Minibinder variants against a DUF1330 domain-containing protein from Pseudomonadota

Target sequence: MKKGYIIASVNVSDPEAYSTYAQASAIALKANQGIALAKGGQQQILEGMAGARSVILEFPSYALAVAYYQSIEYQTAKGHRLNAAVANIIAVEGS

Starting binder, 88 residues: NRRLSSKELKGFEKRVKKLIDEISEMLKEIFARGDDKNKDLKEYLKEDLKDLKANFKELLGKRDLEEWISLEEYARITYEETKIILAQ

The two are predicted to dock like this:
Amino acid sequence: MKKGYIIASVNVSDPEAYSTYAQASAIALKANQGIALAKGGQQQILEGMAGARSVILEFPSYALAVAYYQSIEYQTAKGHRLNAAVANIIAVEGS
Amino acid sequence: NRRLSSKELKGFEKRVKKLIDEISEMLKEIFARGDDKNKDLKEYLKEDLKDLKANFKELLGKRDLEEWISLEEYARITYEETKIILAQ
Repeated sequence: MKKGYIIASVNVSDPEAYSTYAQASAIALKANQGIALAKGGQQQILEGMAGARSVILEFPSYALAVAYYQSIEYQTAKGHRLNAAVANIIAVEGS
Repeated sequence: NRRLSSKELKGFEKRVKKLIDEISEMLKEIFARGDDKNKDLKEYLKEDLKDLKANFKELLGKRDLEEWISLEEYARITYEETKIILAQ
């Protein structure tokens, strides 16, 4: 079965609030069988524009990646980051 | 990728080293508890600390602004996540 991915490019202005979001969203991540493949590791912008932090989450399916984002648990957690970060987030199906 | 001045570089190095040292101390306390609480998150934070140390060692003395911004942000988020678990 093809995996599903959440890919995010983020600039964090309030690390304390962002970390509350990250901890709260972990419930939704586990509930949708997601794992972090990248979570703020070393990066370089090679072309174009991106945030200083990149996140890659892997799920067993594209549907589960979308369900993670749409879940009540995730959407509640998202409130913590609304004034703490600017994020570009996509769901994408793997090969 | 702008090159840092010597003053800017020393500032980044000092701030990131302090964050890494504080994360290390907090994780020692968390793991000393010996419970199963937050097991997956504790393992992620342990790997984050390992990566932070390796990346810090790699960047020491280097003046690449973007790499230092990303490393400090990674360290600050890891610090705050670790602090949340410690408080539990």

The binder's helix 3 lay across a site built from target helix residues (P15, E16, Y18, S19, Q23), strand residues (V12, A52, R53) and the loop around G40. Binder helix 2 added contacts with target A36 and Q42. All structures and outcomes here came from computation, not experiment.

Each trial made swaps in the template, the best design so far, and was compared with it. Swaps always refer to the binder, and target residues are marked as such.

Trial 1. E66Q and I77M changed helix 3, where E66 grazed target I45, and I77 packed against target V12, Y18 and R53 while its backbone hydrogen-bonded to target S19. The variant ranked worse and was dropped. It could not be placed reliably on the target; flexible methionine may have fitted less well than branched isoleucine.

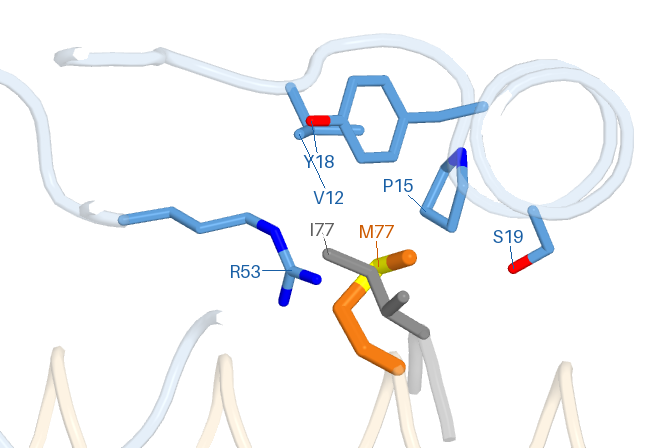
I77M, with the old side chain in gray, the new one in orange, and target V12, P15, Y18, S19 and R53 in blue. These views use one predicted model apiece and draw its polar contacts as dashes; a bond that most other predictions lack is treated as absent in the text.

Trial 2. L41G, E67K and E80K replaced residues that respectively brushed target Q23, brushed target Q43 and Q44, and rested on target P15 and E16. The set was computed to be unfavorable, and its binding mode was uncertain. Glycine may have loosened helix 2, masking any benefit of lysine near target E16.

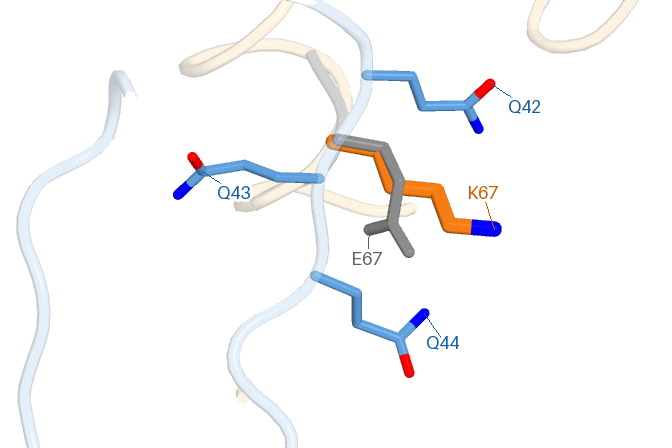
E67K overlaid on the template's pose, with target Q42, Q43 and Q44.

Trial 3. D48L, E66Q and E81L came together. D48 and E66 lightly touched target K39 and I45, respectively; E81 lay against target S19, its backbone hydrogen-bonded to target Q23. The swaps were predicted to weaken binding. No dependable complex emerged, perhaps because the leucines suited these polar surroundings poorly.

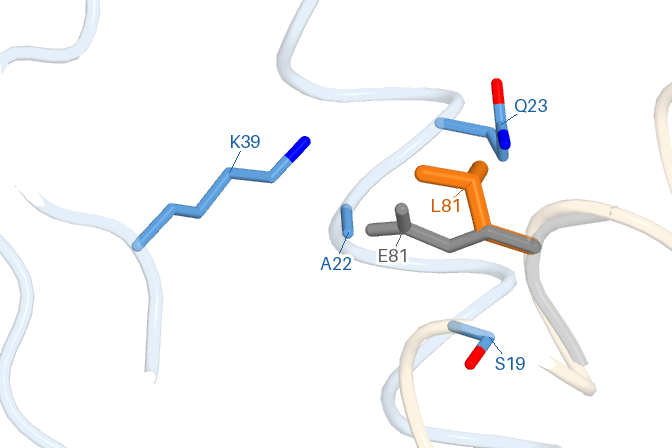
E81L overlaid on the template's pose, with target S19, A22, Q23 and K39.

Trial 4. E73M accompanied E81Y, the latter beside target S19. E73 had packed against target V12 and hydrogen-bonded to its backbone. The pair ranked worse, with no clear placement. Methionine lacks glutamate's hydrogen-bonding oxygens, which was one possible cause.

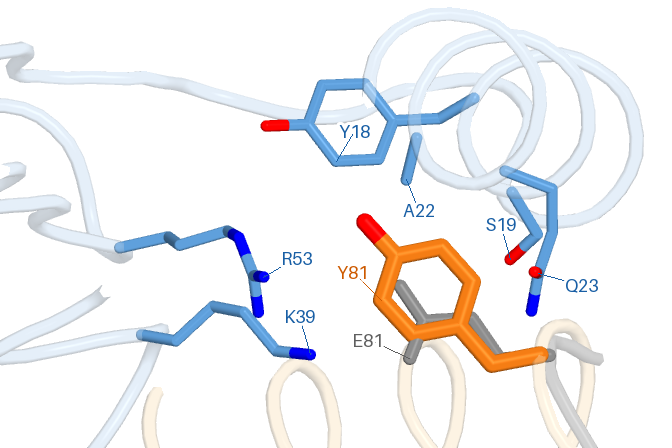
E81Y on the template's pose, near target Y18, S19, A22 and Q23.

Trial 5. R76K and E81Y altered the side chains resting on target P15 and S19, respectively. The result was computed to be unfavorable, so the starting design remained the template. The modelled complex was unreliable. Sharing E81Y with trial 4 suggested that a bulky ring fitted poorly there, although neither trial isolated it.

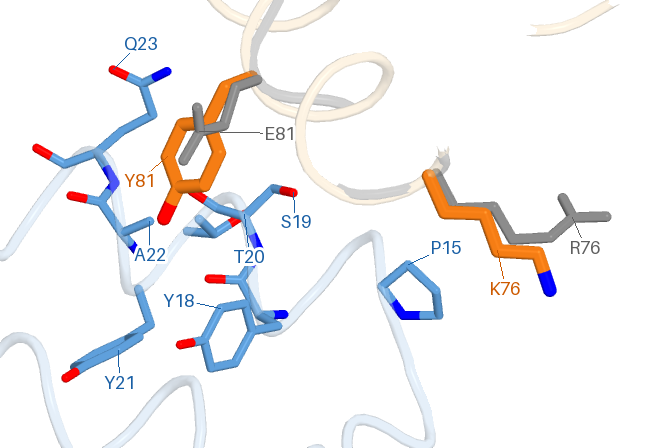
E81Y and R76K on the template's pose, near target P15, S19 and Q23.

Trial 6. E67Q and E80Y removed two acids from helix 3. E67 had skimmed target Q43 and Q44, while E80 sat against target P15 and the similarly charged E16. The variant ranked far better and became the template. Q67 packed against target Q44, and Y80 against target P15 and E16. Binder E58 gained a hydrogen bond to target Q42 as binder N55 lost its packing there, and binder S70 settled against target A52. Relieving charge repulsion and setting a ring against proline plausibly helped, though Q67 may also have contributed.

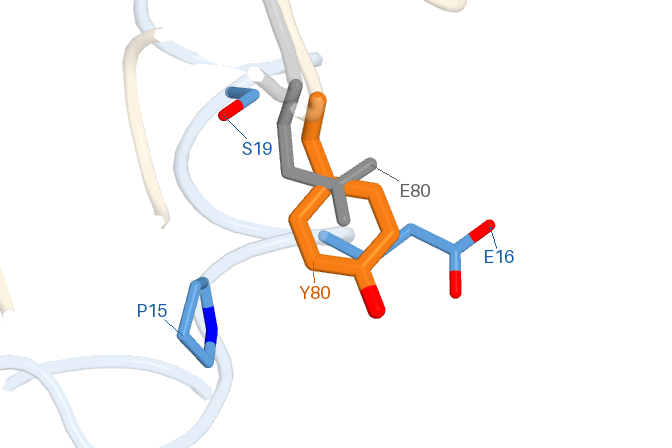
E80Y with target P15, E16 and S19.

Trial 7. E58N changed the helix 2 residue hydrogen-bonded to target Q42, and R76K the helix 3 residue lying on target P15. Together they were predicted to weaken binding greatly. Without a trustworthy structure, contacts could not explain why such mild swaps cost so much.

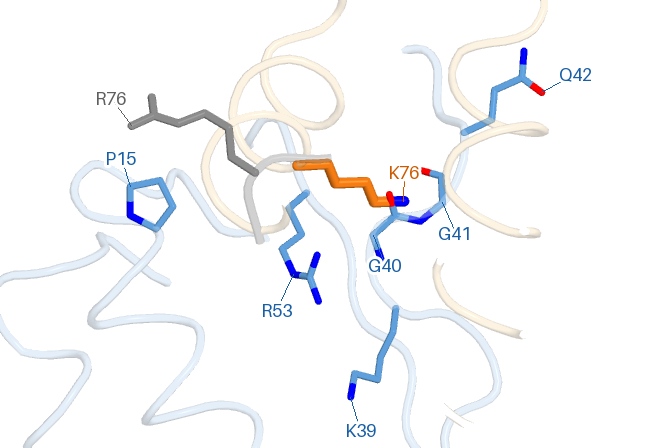
R76K on the template's pose, with target residues including P15 and R53.

Trial 8. S6K changed a helix 1 residue without lasting target contact, while E73M replaced the hydrogen-bond partner of target V12. The variant ranked far worse and had no reliable pose. As in trial 4, losing a polar group aimed at the target backbone was a likely cause.

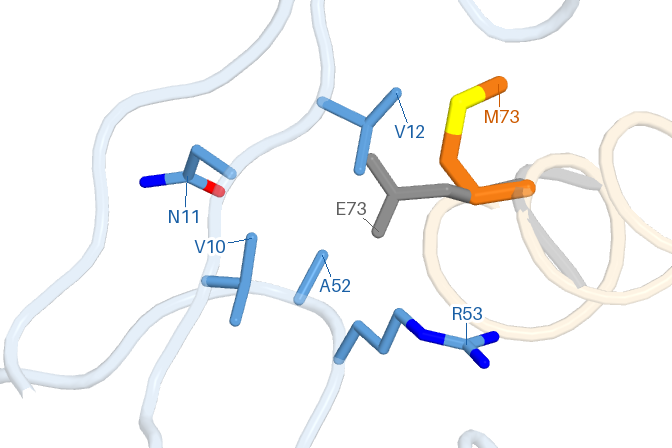
E73M on the template's pose, near target V10, N11 and V12.

Trial 9. Y44M and E81S replaced a helix 2 tyrosine that now only grazed target K39 and the glutamate beside target S19 and Q23. The pair was computed to be strongly unfavorable. Its placement was unresolved; serine may have been too short to preserve the packing, or less supportive of the helix.

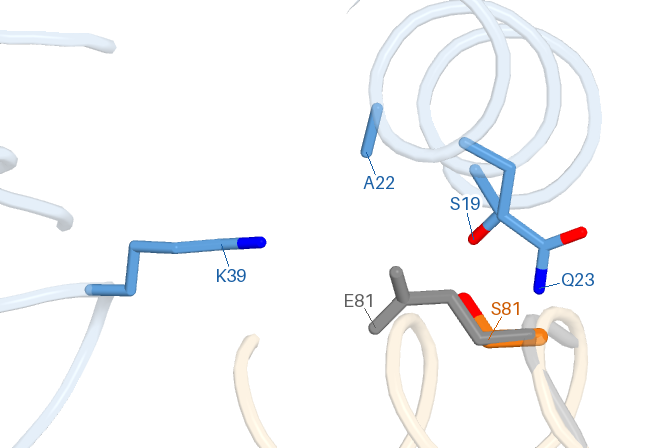
E81S on the template's pose, with target S19, A22, Q23 and K39.

Trial 10. E58K reversed the charge of the residue hydrogen-bonded to target Q42, and Y74S removed a ring covering target G40 and G41. The variant ranked far worse. K58 scarcely reached target Q42, although S74 hydrogen-bonded to the backbone of target G40. Binder S70 lost its packing against target A52, and binder I77 its backbone bond to target S19. The new bond apparently could not offset these losses.

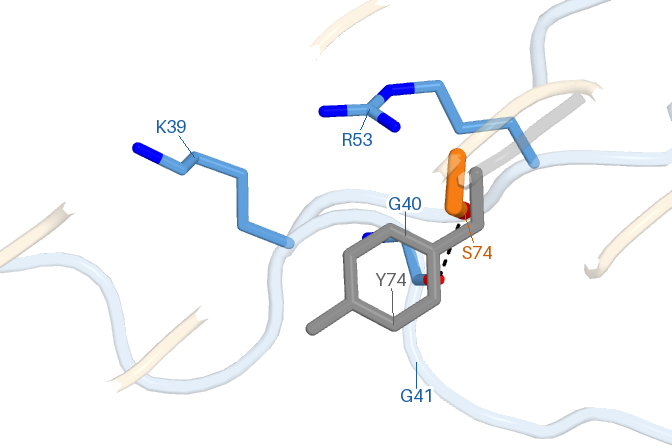
Y74S with target K39, G40, G41 and R53.

Trial 11. E66Q and E73Q turned two acids into amides; E66 had brushed target I45, and E73 had bonded to the backbone of target V12. The swaps were predicted to strengthen binding and were carried forward. Both glutamines kept the old contacts, so contacts alone did not explain the gain. An amide can both donate and accept hydrogen bonds and is easier to bury than a charge, which may have suited position 73.

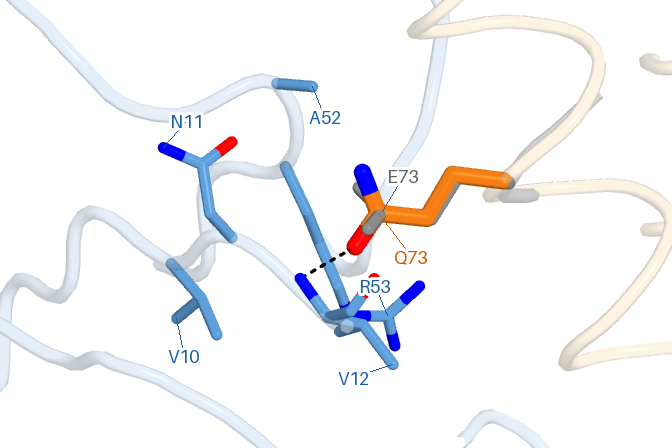
E73Q with target V10, N11, V12, A52 and R53.

Trial 12. R3I, E58D and I84R changed, respectively, a loop residue with no stable target contact, the partner of target Q42, and a side chain against target S19 and Q23. The ranking was essentially unchanged, and the template stayed. D58 kept the hydrogen bond, while R84 packed against target T20 and hydrogen-bonded to target Q23. Binder I77 traded its backbone bond to target S19 for packing, so gains and losses may have cancelled.

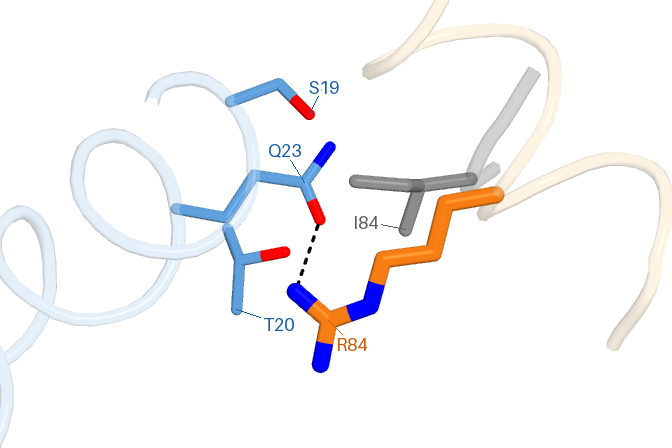
I84R with target S19, T20 and Q23.

Trial 13. Y44D and E58D placed two aspartates in helix 2, where Y44 no longer touched the target consistently and E58 bonded to target Q42. The pair was computed to be favorable and entered the template. D58 retained the bond, and D44 just reached target K39. Attraction to that lysine may have helped, but the contact was marginal.

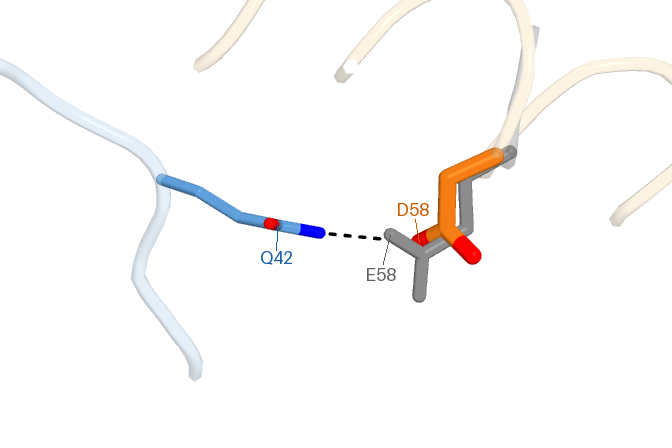
E58D with target Q42.

Trial 14. D48G, Y74N and R76K were combined. D48 had no persistent contact, Y74 covered target G40 and G41, and R76 leaned on target P15. The variant ranked better and became the template. N74 packed against target G40 and R53 and hydrogen-bonded to both target R53 and the backbone of target A52. K76 kept the proline contact, and G48 stayed out of the interface. The new bonds from N74 were the likeliest explanation, though that swap was not tested alone.

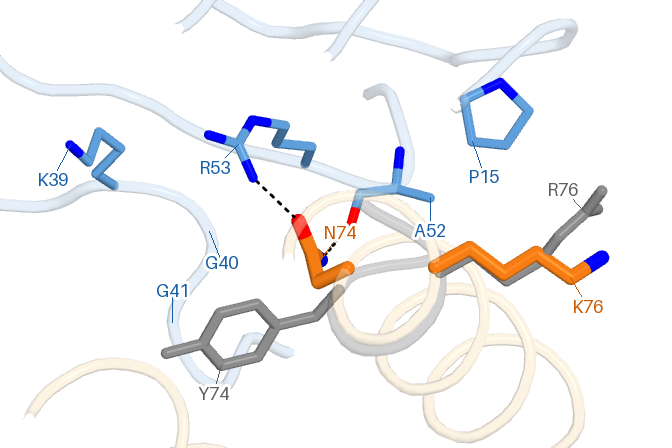
Y74N and R76K near target P15, G40, A52 and R53.

Trial 15. Q66F and E81H introduced rings where Q66 skimmed target I45 and E81 lay against target S19 and Q23. They were predicted to weaken binding sharply. No convincing complex formed. The result fitted a preference for glutamate at 81, but phenylalanine at 66 could also have been responsible.

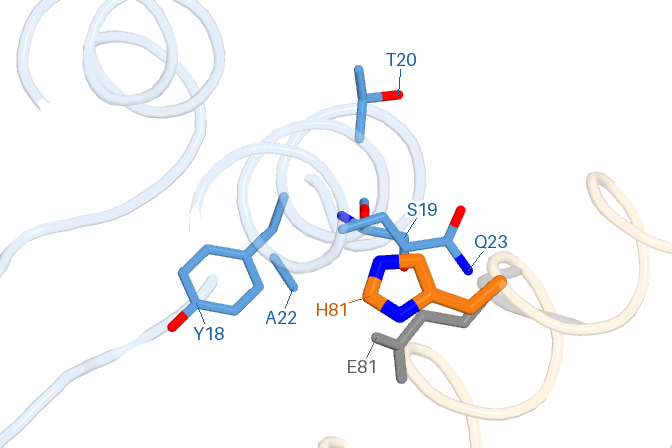
E81H on the template's pose, near target S19, T20, A22 and Q23.

Trial 16. Q67R, Q73F and N74D replaced three amides: Q67 against target Q44, Q73 bonded to target V12, and N74 bonded to target A52 and R53. The set was computed to be highly unfavorable, leaving the pose in doubt. Neither the phenylalanine nor the aspartate side chain donates hydrogen bonds, so links to the target backbone may have been lost.

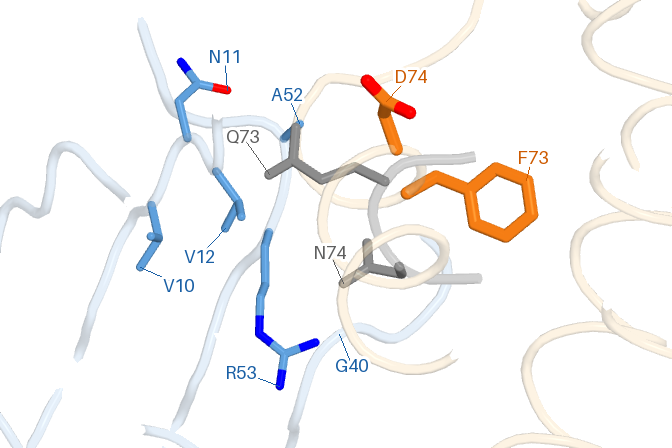
N74D and Q73F on the template's pose, near target V12, G40, A52 and R53.

Trial 17. N55L and Q73I put hydrophobic side chains where N55 and Q73 packed against and hydrogen-bonded to target Q42 and V12, respectively. The variant ranked far worse and was not kept. It could not be positioned with confidence, probably because neither new side chain could make those bonds.

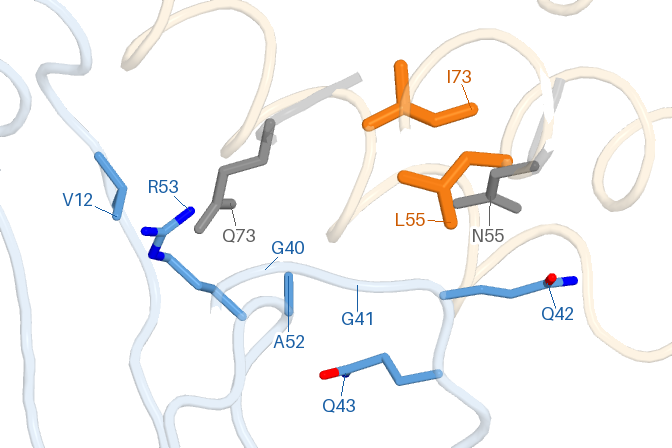
Q73I and N55L on the template's pose, near target V12, Q42, A52 and R53.

The best design overall came from trial 14. It carried Y44D, D48G, E58D, E66Q, E67Q, E73Q, Y74N, R76K and E80Y, ranked far better than the start, and had a confidently predicted interface.

Final sequence: NRRLSSKELKGFEKRVKKLIDEISEMLKEIFARGDDKNKDLKEDLKEGLKDLKANFKDLLGKRDLQQWISLEQNAKITYYETKIILAQ

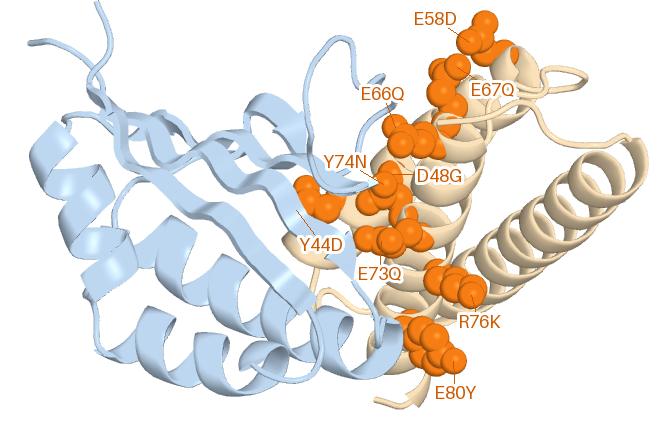
The whole final complex, with the target pale blue, the binder pale orange, and side chains that differ from the start as orange spheres.

The predictions favored a binder whose helix 3 offered neutral polar groups to the target's strands and loop: Q73 to the backbone of target V12, S70 and N74 to the backbone of target A52, N74 also to target R53, and Q67 against target Q44. Further along, they favored close packing, with branched I77 against target V12, Y18 and R53, aromatic Y80 over target P15 and E16, and E81 and I84 along target S19 and Q23. Arginine or lysine served at binder position 76, and arginine appeared tolerated at 84. Helix 2 gave polar support, with N55 and D58 hydrogen-bonding to target Q42 and D40 forming a salt bridge with target K30.

The predictions disfavored designs with a hydrophobic residue at binder position 73, an acid at 80 beside target E16, asparagine or lysine at 58, methionine at 77, or any tested replacement of E81. Every trial combined swaps, so these preferences for individual positions remained inferences.